Side-chain requirements of a nanobody directed at nitrogen regulatory protein P-II

An asparagine near the end of a helix lay at the centre of the site studied on nitrogen regulatory protein P-II. Its amide, able both to donate and to accept hydrogen bonds, stood among charged and aliphatic side chains, with a glycine one helical turn away. A series of nanobody variants was ranked against this surface. All structures and outcomes were computed, and none was measured in the laboratory.

The target sequence was: MKKIEAIIRPERYEVVEKALEENGFTAMTISEVQGRGAQKGITLQYRGGVMKVNLIPKIKIEIFSRDEDVEKIVGIIKNSAMTGKVGDGRIFVLPVEGEYWVRNHEGN

The starting nanobody was: EVQLVESGGGVVQPGGSLRLSCAASGFTSRNIILYWYRQAAGIERELIASIFLKDNTRYVDSVKGRFTISRDNSENTMYLQMNSLRAEDTGLYYCAAYEFTINSTSDDDYIIYWGQGTLVTVSS

Here is the predicted structure of the unmutated complex.
């Protein structure tokens, strides 16, 4: 099992979601996140004052998939989310060390 | 060795149609995203369309509704049907491919293969 974590442009989310669903990948967790690119060492709090930091909104999609589906899912997201411009985002693939149901399993 | 060979370029009048082909070979994976790029004189290459699988397609706004990307299921051949051609569509058209697998030892973001290009000229 793998976890796929995709950070993409918010305006590409609906197209990506539709493409995943059309290919049978409907289980996903979606969150709105804000990213700071390679920003300077400017902080929100320092002794001389406060500088406003611009955060860039992104959508994070999380999918837990079988190993054999990972490449298909990554390809769909990459192809559907790409604009060709800086800030298209990234896709991470992580191994899942363990999975547990919150609800007790009856039987074996 | 991966090879991409474009064909079908030529001279056409405004409002005309052309169909470009890209023969792709030498891939070791079934996970291949195929792309059409174009380059007008004095301009950098621009992505115009892409396809993953049979029907995961994408177009830039300038060609949407006029161009159709497709892929032959039984062959590694990609097509670009170009309708309602305009003078600004003139340029060198490149086929490109991105091949990937899980657990690849390659970390390269530049694993993208390019064809030699086929020239499309739209002239009145």
């Amino acid at each position: 099992m793998k976890k796929i974590e995709a950070i993409i442009r918010p305006e590409r989310y609906e197209v990506v979601e539709k493409a995943l669903e059309e290919n049978g990948f409907t289980a996903m967790t979606i969150s709105e996140v804000q990213g700071r690119g390679a920003q300077k060492g400017i902080t929100l709090q320092y002794r001389g004052g406060v500088m406003k930091v611009n955060l860039i909104p992104k959508i994070k999609i999380e999918i837990f998939s079988r190993d054999e589906d990972v490449e298909k899912i990554v390809g769909i997201i990459k192809n559907s989310a790409m604009t060709g411009k800086v800030g298209d985002g990234r896709i991470f693939v992580l191994p899942v060390e363990g999975e547990y149901w919150v609800r007790n399993h009856e039987g074996n | 060795e991966v090879q991409l060979v474009e064909s079908g370029g030529g001279v056409v009048q405004p409002g005309g149609s052309l169909r470009l082909s890209c023969a792709a070979s030498g891939f070791t994976s079934r996970n291949i995203i195929l792309y059409w790029y174009r380059q007008a004189a004095g301009i950098e290459r621009e992505l115009i369309a892409s396809i993953f699988l049979k029907d995961n397609t994408r177009y830039v706004d300038s060609v949407k509704g006029r161009f159709t990307i497709s892929r032959d299921n039984s062959e590694n051949t990609m097509y670009l049907q170009m309708n309602s051609l305009r003078a600004e569509d003139t340029g060198l058209y490149y086929c490109a491919a991105y091949e990937f697998t899980i657990n690849s030892t390659s970390d390269d973001d530049y694993i993208i293969y390019w064809g030699q290009g086929t020239l499309v000229t739209v002239s009145s």

Residues were numbered sequentially along each chain, without an antibody numbering scheme. In the starting model, the binder's CDR2 loop gathered around the central asparagine, target Asn79, while CDR1 and CDR3 reached along the helix to Glu71. Target Met82, in the following loop, and Arg12, on another helix, completed the site. A script chose the substitutions, and each candidate was made from and compared with the parent sequence, meaning the best design up to that point.

If F100N were made, the prediction ran, binding would probably be severely compromised. Phe100 of CDR3 had rested against target Glu71, Val74 and Gly75, whereas the asparagine variant could not be placed with confidence. Glycine leaves a helix backbone exposed, and a small amide was presumably a poor replacement for a flat ring covering that patch.

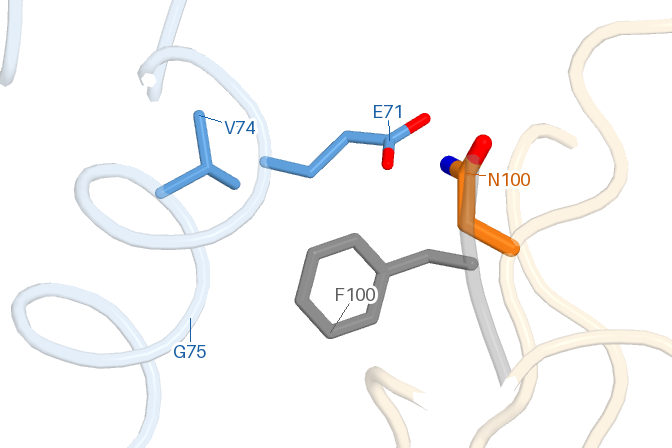
F100N laid onto the parent's pose, with the old side chain in gray, the new one in orange, and target Glu71, Val74 and Gly75 in blue. Throughout, dashed lines are the polar contacts of just the one model drawn; the text counts only contacts that most of the models share.

The computed verdict on F100W was greatly reduced binding. Tryptophan preserved the aromatic character of the residue facing target Gly75, yet no reliable complex emerged. Aromaticity alone was evidently insufficient, perhaps because the larger indole could not fit where the phenyl ring had lain.

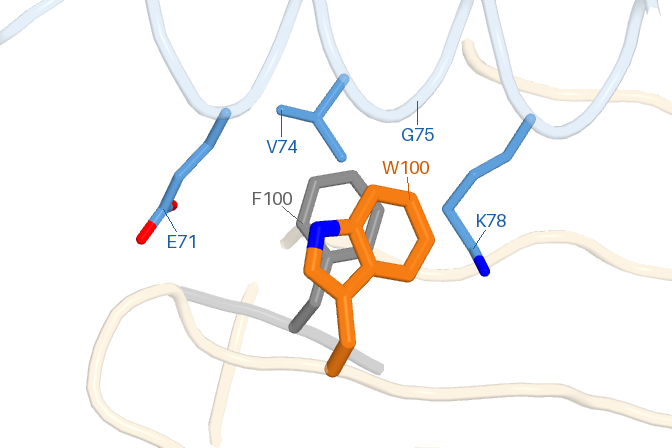
F100W beside target Glu71, Val74, Gly75 and Lys78.

N31G and T101N were evaluated together, and the predicted effect on binding was strongly unfavorable. Asn31 of CDR1 had packed against target Glu71 and hydrogen bonded to it, while Thr101 of CDR3 had only grazed that residue. The candidate had no dependable pose. Loss of the Asn31 side chain was a plausible cause, although the substitutions were not tested separately.

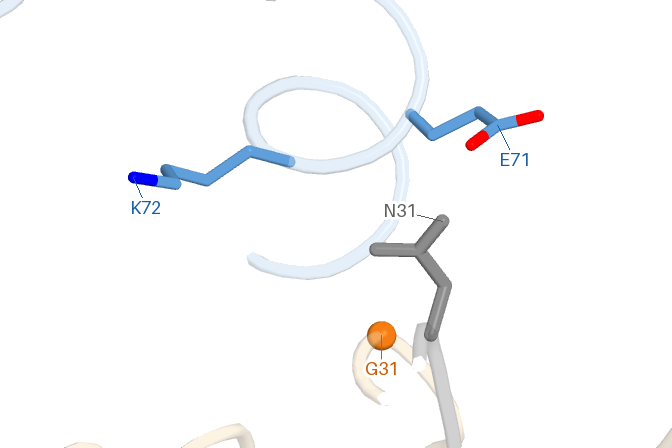
N31G laid onto the parent's pose, near target Glu71 and Lys72.

The R58V variant's modelled affinity was seemingly far lower than that of the parent sequence. Arg58 of CDR2 had hydrogen bonded to the backbone of target Met82, despite lying near the like charge of target Arg12. Valine removed that charge but offered no side-chain hydrogen bond, which may explain why its placement became uncertain.

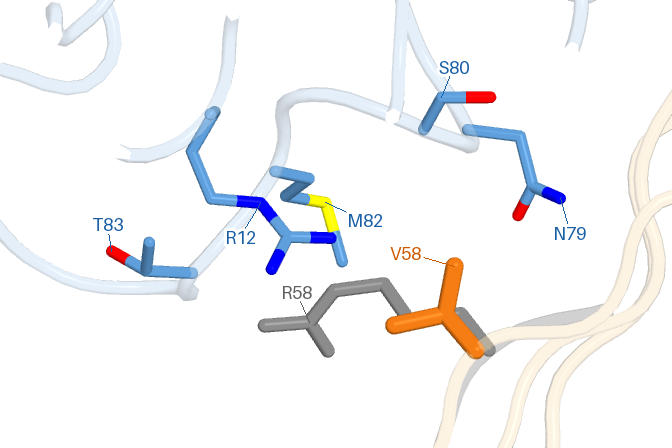
R58V superimposed on the parent's pose, with target Arg12, Asn79 and Met82.

I33A seemed to diminish predicted affinity sharply. Ile33 of CDR1 had leaned on target Lys78 and Asn79, and with alanine no convincing arrangement was found. A lone methyl group was probably too short to fill the space against the helix.

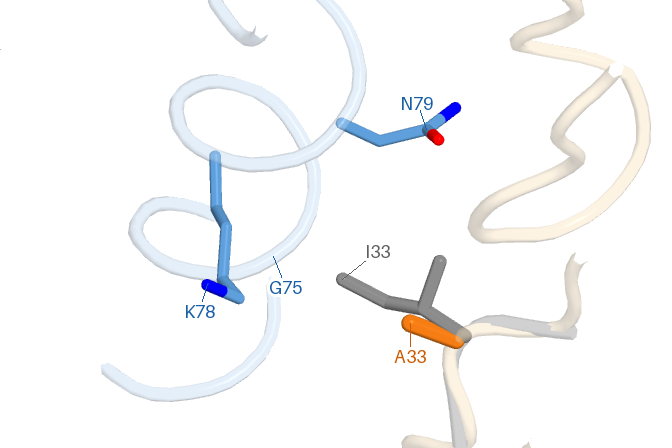
I33A laid onto the parent's pose, with target Gly75, Lys78 and Asn79.

Should Y35H be adopted, the calculation indicated, the target would be held much more weakly. Tyr35 of CDR1 had packed against target Met82, but the histidine variant lacked a well-defined pose. A polar imidazole may have been a poor neighbor for the nonpolar methionine.

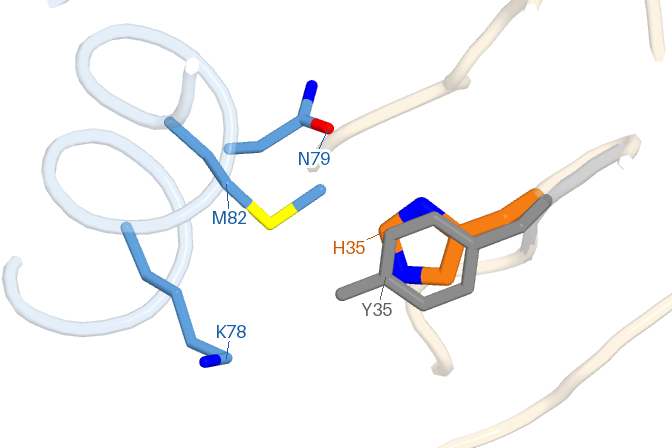
Y35H overlaid on the parent's pose, with target Lys78, Asn79 and Met82.

If F52W and F100Y were made together, predicted binding would be badly compromised. Phe52 of CDR2 had contacted target Lys72, Gly75, Ile76 and Asn79, sharing the glycine with binder Phe100. With both rings enlarged, the nanobody could not be positioned reliably. Crowding was a reasonable inference, but neither substitution could be singled out.

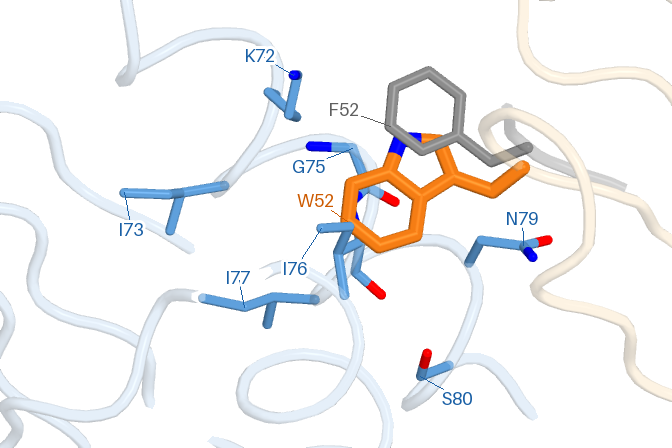
F52W laid onto the parent's pose, with target residues including Lys72, Gly75, Ile76 and Asn79.

The verdict on F52D was a large reduction in predicted binding. Although aspartate might in principle have paired with target Lys72, no credible complex was obtained. The substitution probably sacrificed the broad packing of Phe52 and put a charge beside the nonpolar target Ile76.

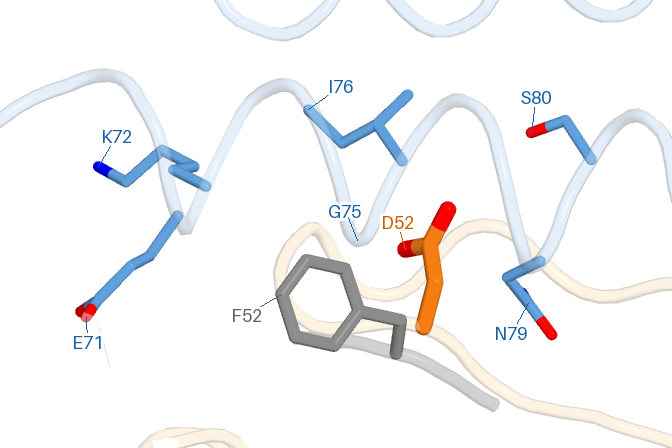
F52D superimposed on the parent's pose, near target Lys72, Gly75, Ile76 and Asn79.

F100E was evaluated for its effect on binding, and the computed call was highly unfavorable. The packing of Phe100 along the helix gave way to an uncertain pose. Besides removing the ring, glutamate would have brought a negative charge close to target Glu71, possibly adding repulsion.

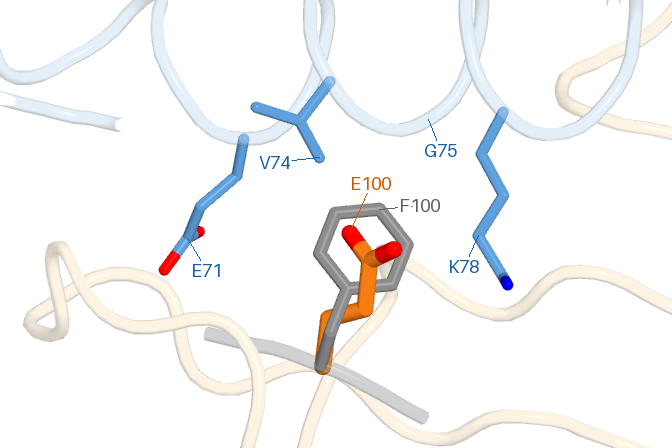
F100E laid onto the parent's pose, with target Glu71, Val74, Gly75 and Lys78.

Seemingly, the I112N variant's predicted affinity was higher than that of the parent sequence, which it replaced. Neither isoleucine nor asparagine at this CDR3 position made persistent contact with the target, so the contacts did not explain the gain. Subsequent candidates carried Asn112.

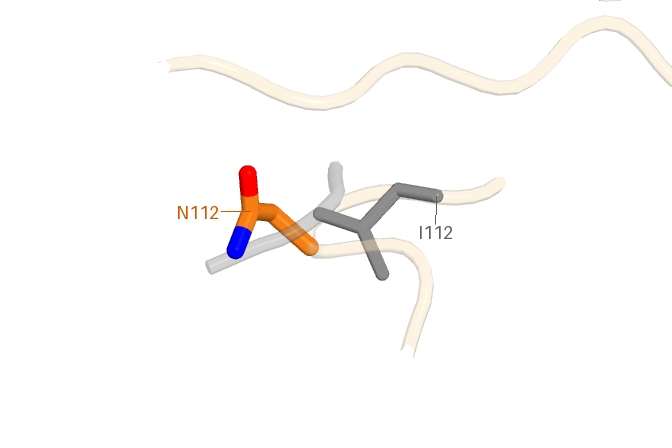
I112N, with no target residue close enough to be drawn.

N56Y seemed to diminish computed affinity greatly. In the parent sequence, Asn56 of CDR2 lay against target Ile76 and hydrogen bonded to Asn79 and Ser80, with a backbone hydrogen bond to Asn79 as well. The tyrosine variant gave no trustworthy pose, suggesting that a bulky ring could not reproduce this compact polar network.

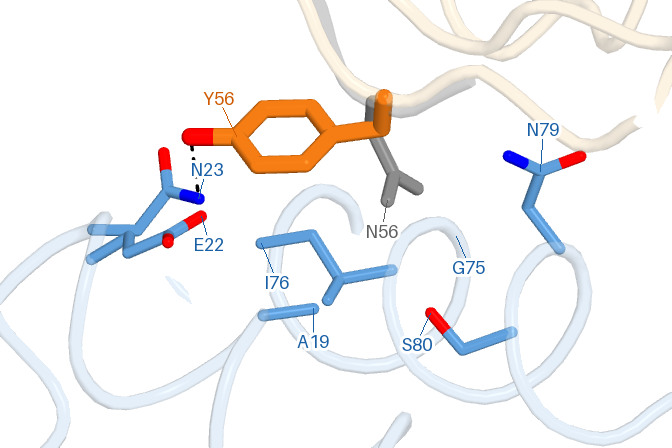
N56Y among target Ala19, Asn23, Ile76, Asn79 and Ser80.

Were N56E adopted, the target would be expected to be held far more weakly. The binder's placement, previously supported by bonds from Asn56 to target Asn79 and Ser80, was again unresolved. Glutamate is longer than asparagine and its carboxylate cannot donate a hydrogen bond, and either difference could have mattered.

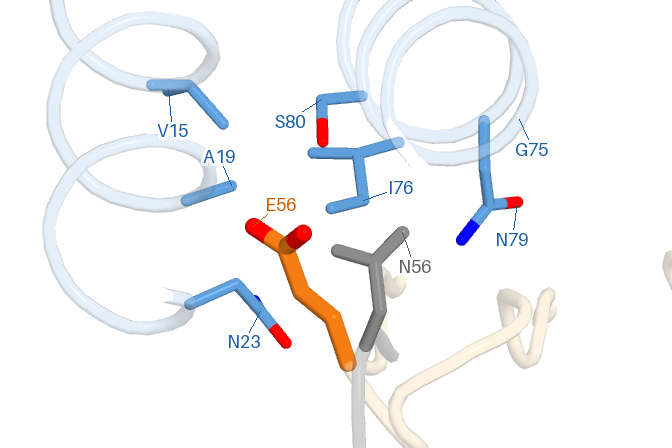
N56E overlaid on the parent's pose, near target Asn23, Ile76, Asn79 and Ser80.

If Y98E were made, modelled binding would probably be almost untouched, and the parent sequence was retained. Tyr98 of CDR3 had packed against target Lys78, whereas Glu98 formed a salt bridge with it. Binder Phe100 gained contact with Lys78 but lost its packing on target Glu71, and binder Ile102 lost its backbone hydrogen bond to Glu71. The gains and losses appeared roughly to cancel.

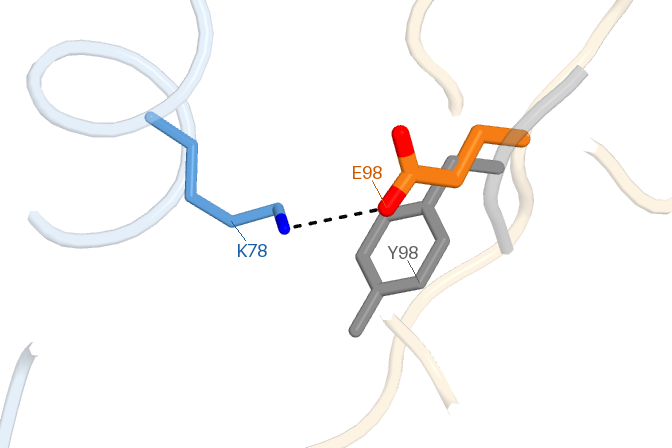
Y98E beside target Lys78.

The computed verdict on F100T was much reduced binding. Where Phe100 had covered target Glu71, Val74 and Gly75, threonine merely brushed Glu71 and Gly75. Binder Ile102 also lost its packing on target Val70 and Glu71 and its backbone hydrogen bond to the latter. The phenyl ring thus appeared to help seat the neighboring stretch of CDR3.

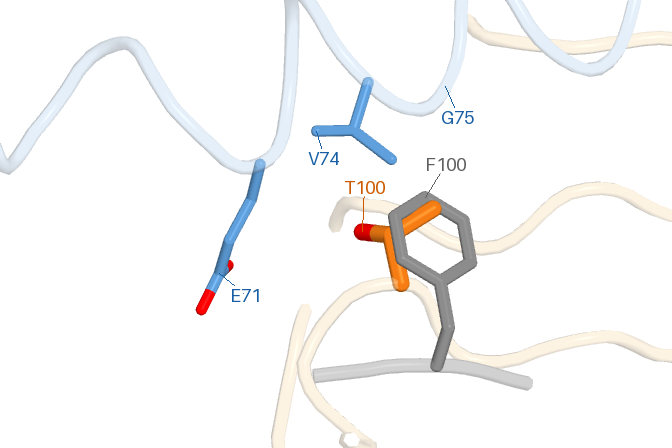
F100T facing target Glu71, Val74 and Gly75.

R58N and N103G were evaluated jointly, and the call on predicted binding was favorable, so both entered the parent sequence. Asn58 kept the hydrogen bond to the backbone of target Met82, added one to the backbone of Asn79, and hydrogen bonded to Arg12, where arginine had presented a like charge. CDR3 position 103 had no lasting target contact before or after. A neutral, polar residue at position 58 offered an explanation consistent with the valine result, although a contribution from Gly103 could not be excluded.

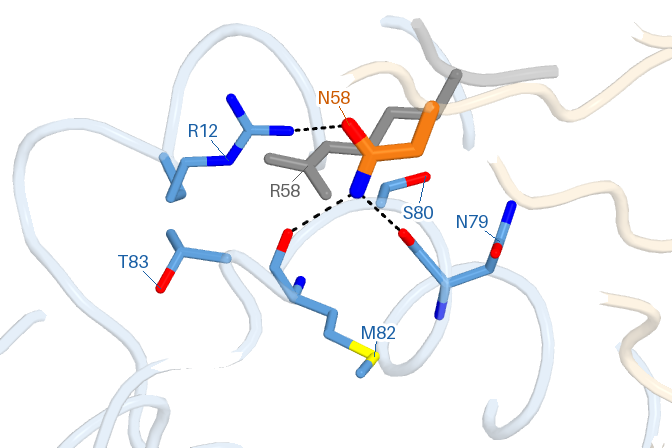
R58N with target Arg12, Asn79, Ser80, Met82 and Thr83.

The Y35I variant's computed affinity was apparently higher than that of the parent sequence, and Ile35 was carried forward. Isoleucine made only glancing contact with target Met82, against which tyrosine had packed, while binder Asn58 gained packing on target Asn79. A smaller nonpolar residue may have let CDR2 settle against the helix. Histidine, tried in an earlier background, was also smaller than tyrosine, which suggested that polarity or shape mattered as well as size.

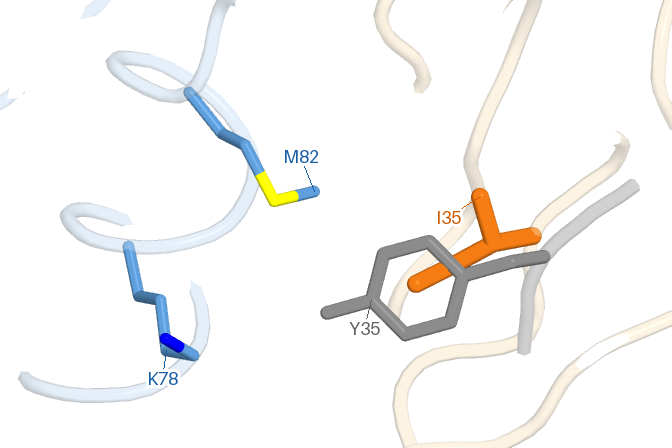
Y35I beside target Lys78 and Met82.

S50R combined with F100H seemed to diminish predicted affinity severely. Ser50 of CDR2 had hydrogen bonded to target Asn79, and Phe100 had lain on target Glu71 and Gly75, but this candidate could not be placed with any assurance. Arginine may have been too long for its position, or histidine too polar, and their effects could not be separated.

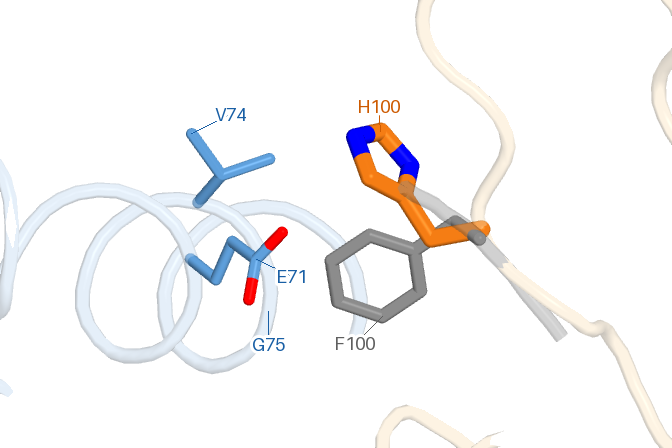
F100H laid onto the parent's pose, with target Glu71, Val74 and Gly75.

Should N56P be adopted, the model indicated, the target would be held much more loosely. Pro56 retained the backbone hydrogen bond to target Asn79 but lost the side-chain bonds to Asn79 and Ser80 and the packing on Ile76. The pose shifted: binder Leu53 no longer packed on Ile76, nor binder Asn58 on Asn79, and binder Ile102 lost its backbone hydrogen bond to target Glu71. The missing amide, perhaps with the rigidity of proline, appeared to unsettle even distant contacts.

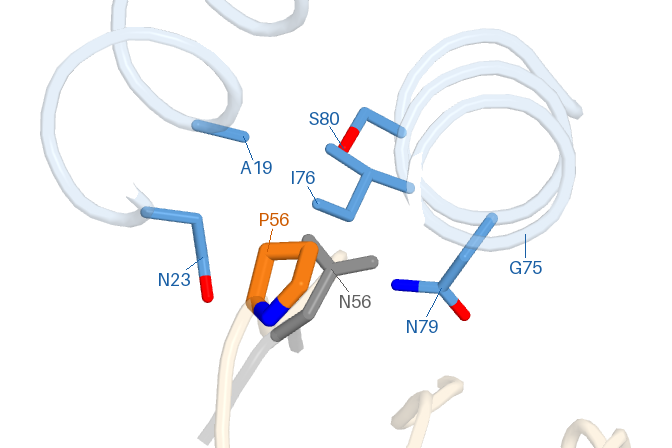
N56P among target Ala19, Asn23, Ile76, Asn79 and Ser80.

The best design overall carried Y35I, R58N, N103G and I112N. It ranked far above the starting nanobody, and its interface was predicted with confidence.

Its sequence was: EVQLVESGGGVVQPGGSLRLSCAASGFTSRNIILIWYRQAAGIERELIASIFLKDNTNYVDSVKGRFTISRDNSENTMYLQMNSLRAEDTGLYYCAAYEFTIGSTSDDDYINYWGQGTLVTVSS

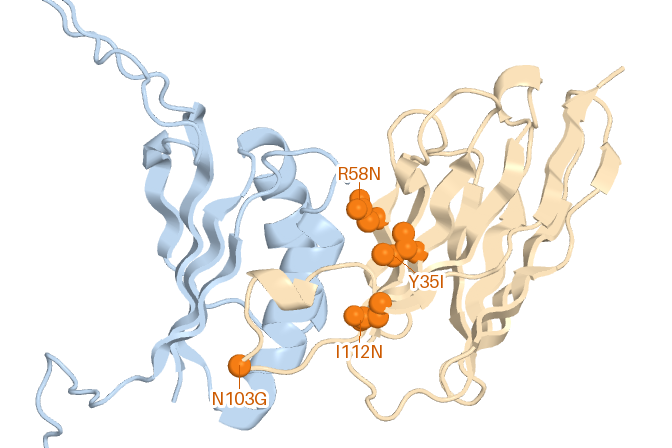
The whole final complex, with the target in pale blue, the binder in pale orange, and the side chains that differ from the start as orange spheres.

Taken together, the predictions favored a binder that covered the helix around target Gly75 with phenylalanines at positions 52 and 100. Nonpolar support came from binder Ile33 against target Lys78 and Asn79, Leu53 against Lys72 and Ile76, Ile102 against Val70, Glu71, Val74 and Val93, and framework Leu47 against Met82 and Gly84. Around target Asn79 they favored short, neutral hydrogen-bonding side chains, namely binder Ser50, Asn56 and Asn58, the last also engaging target Arg12, while binder Asn31 met Glu71 at the other end of the helix. Isoleucine was preferred at binder position 35, and position 98 accepted either tyrosine or glutamate opposite target Lys78. Binder Asn112 and Gly103 belonged to the favored sequence without steady target contacts, and only the former was tested alone.

The predictions argued against replacing Phe100 with a smaller polar, charged or bulkier residue, placing an acid at position 52, shortening Ile33, or exchanging Asn56 for tyrosine, glutamate or proline. They likewise disfavored histidine at position 35 and, at position 58, a side chain such as valine that could not hydrogen bond to the target backbone.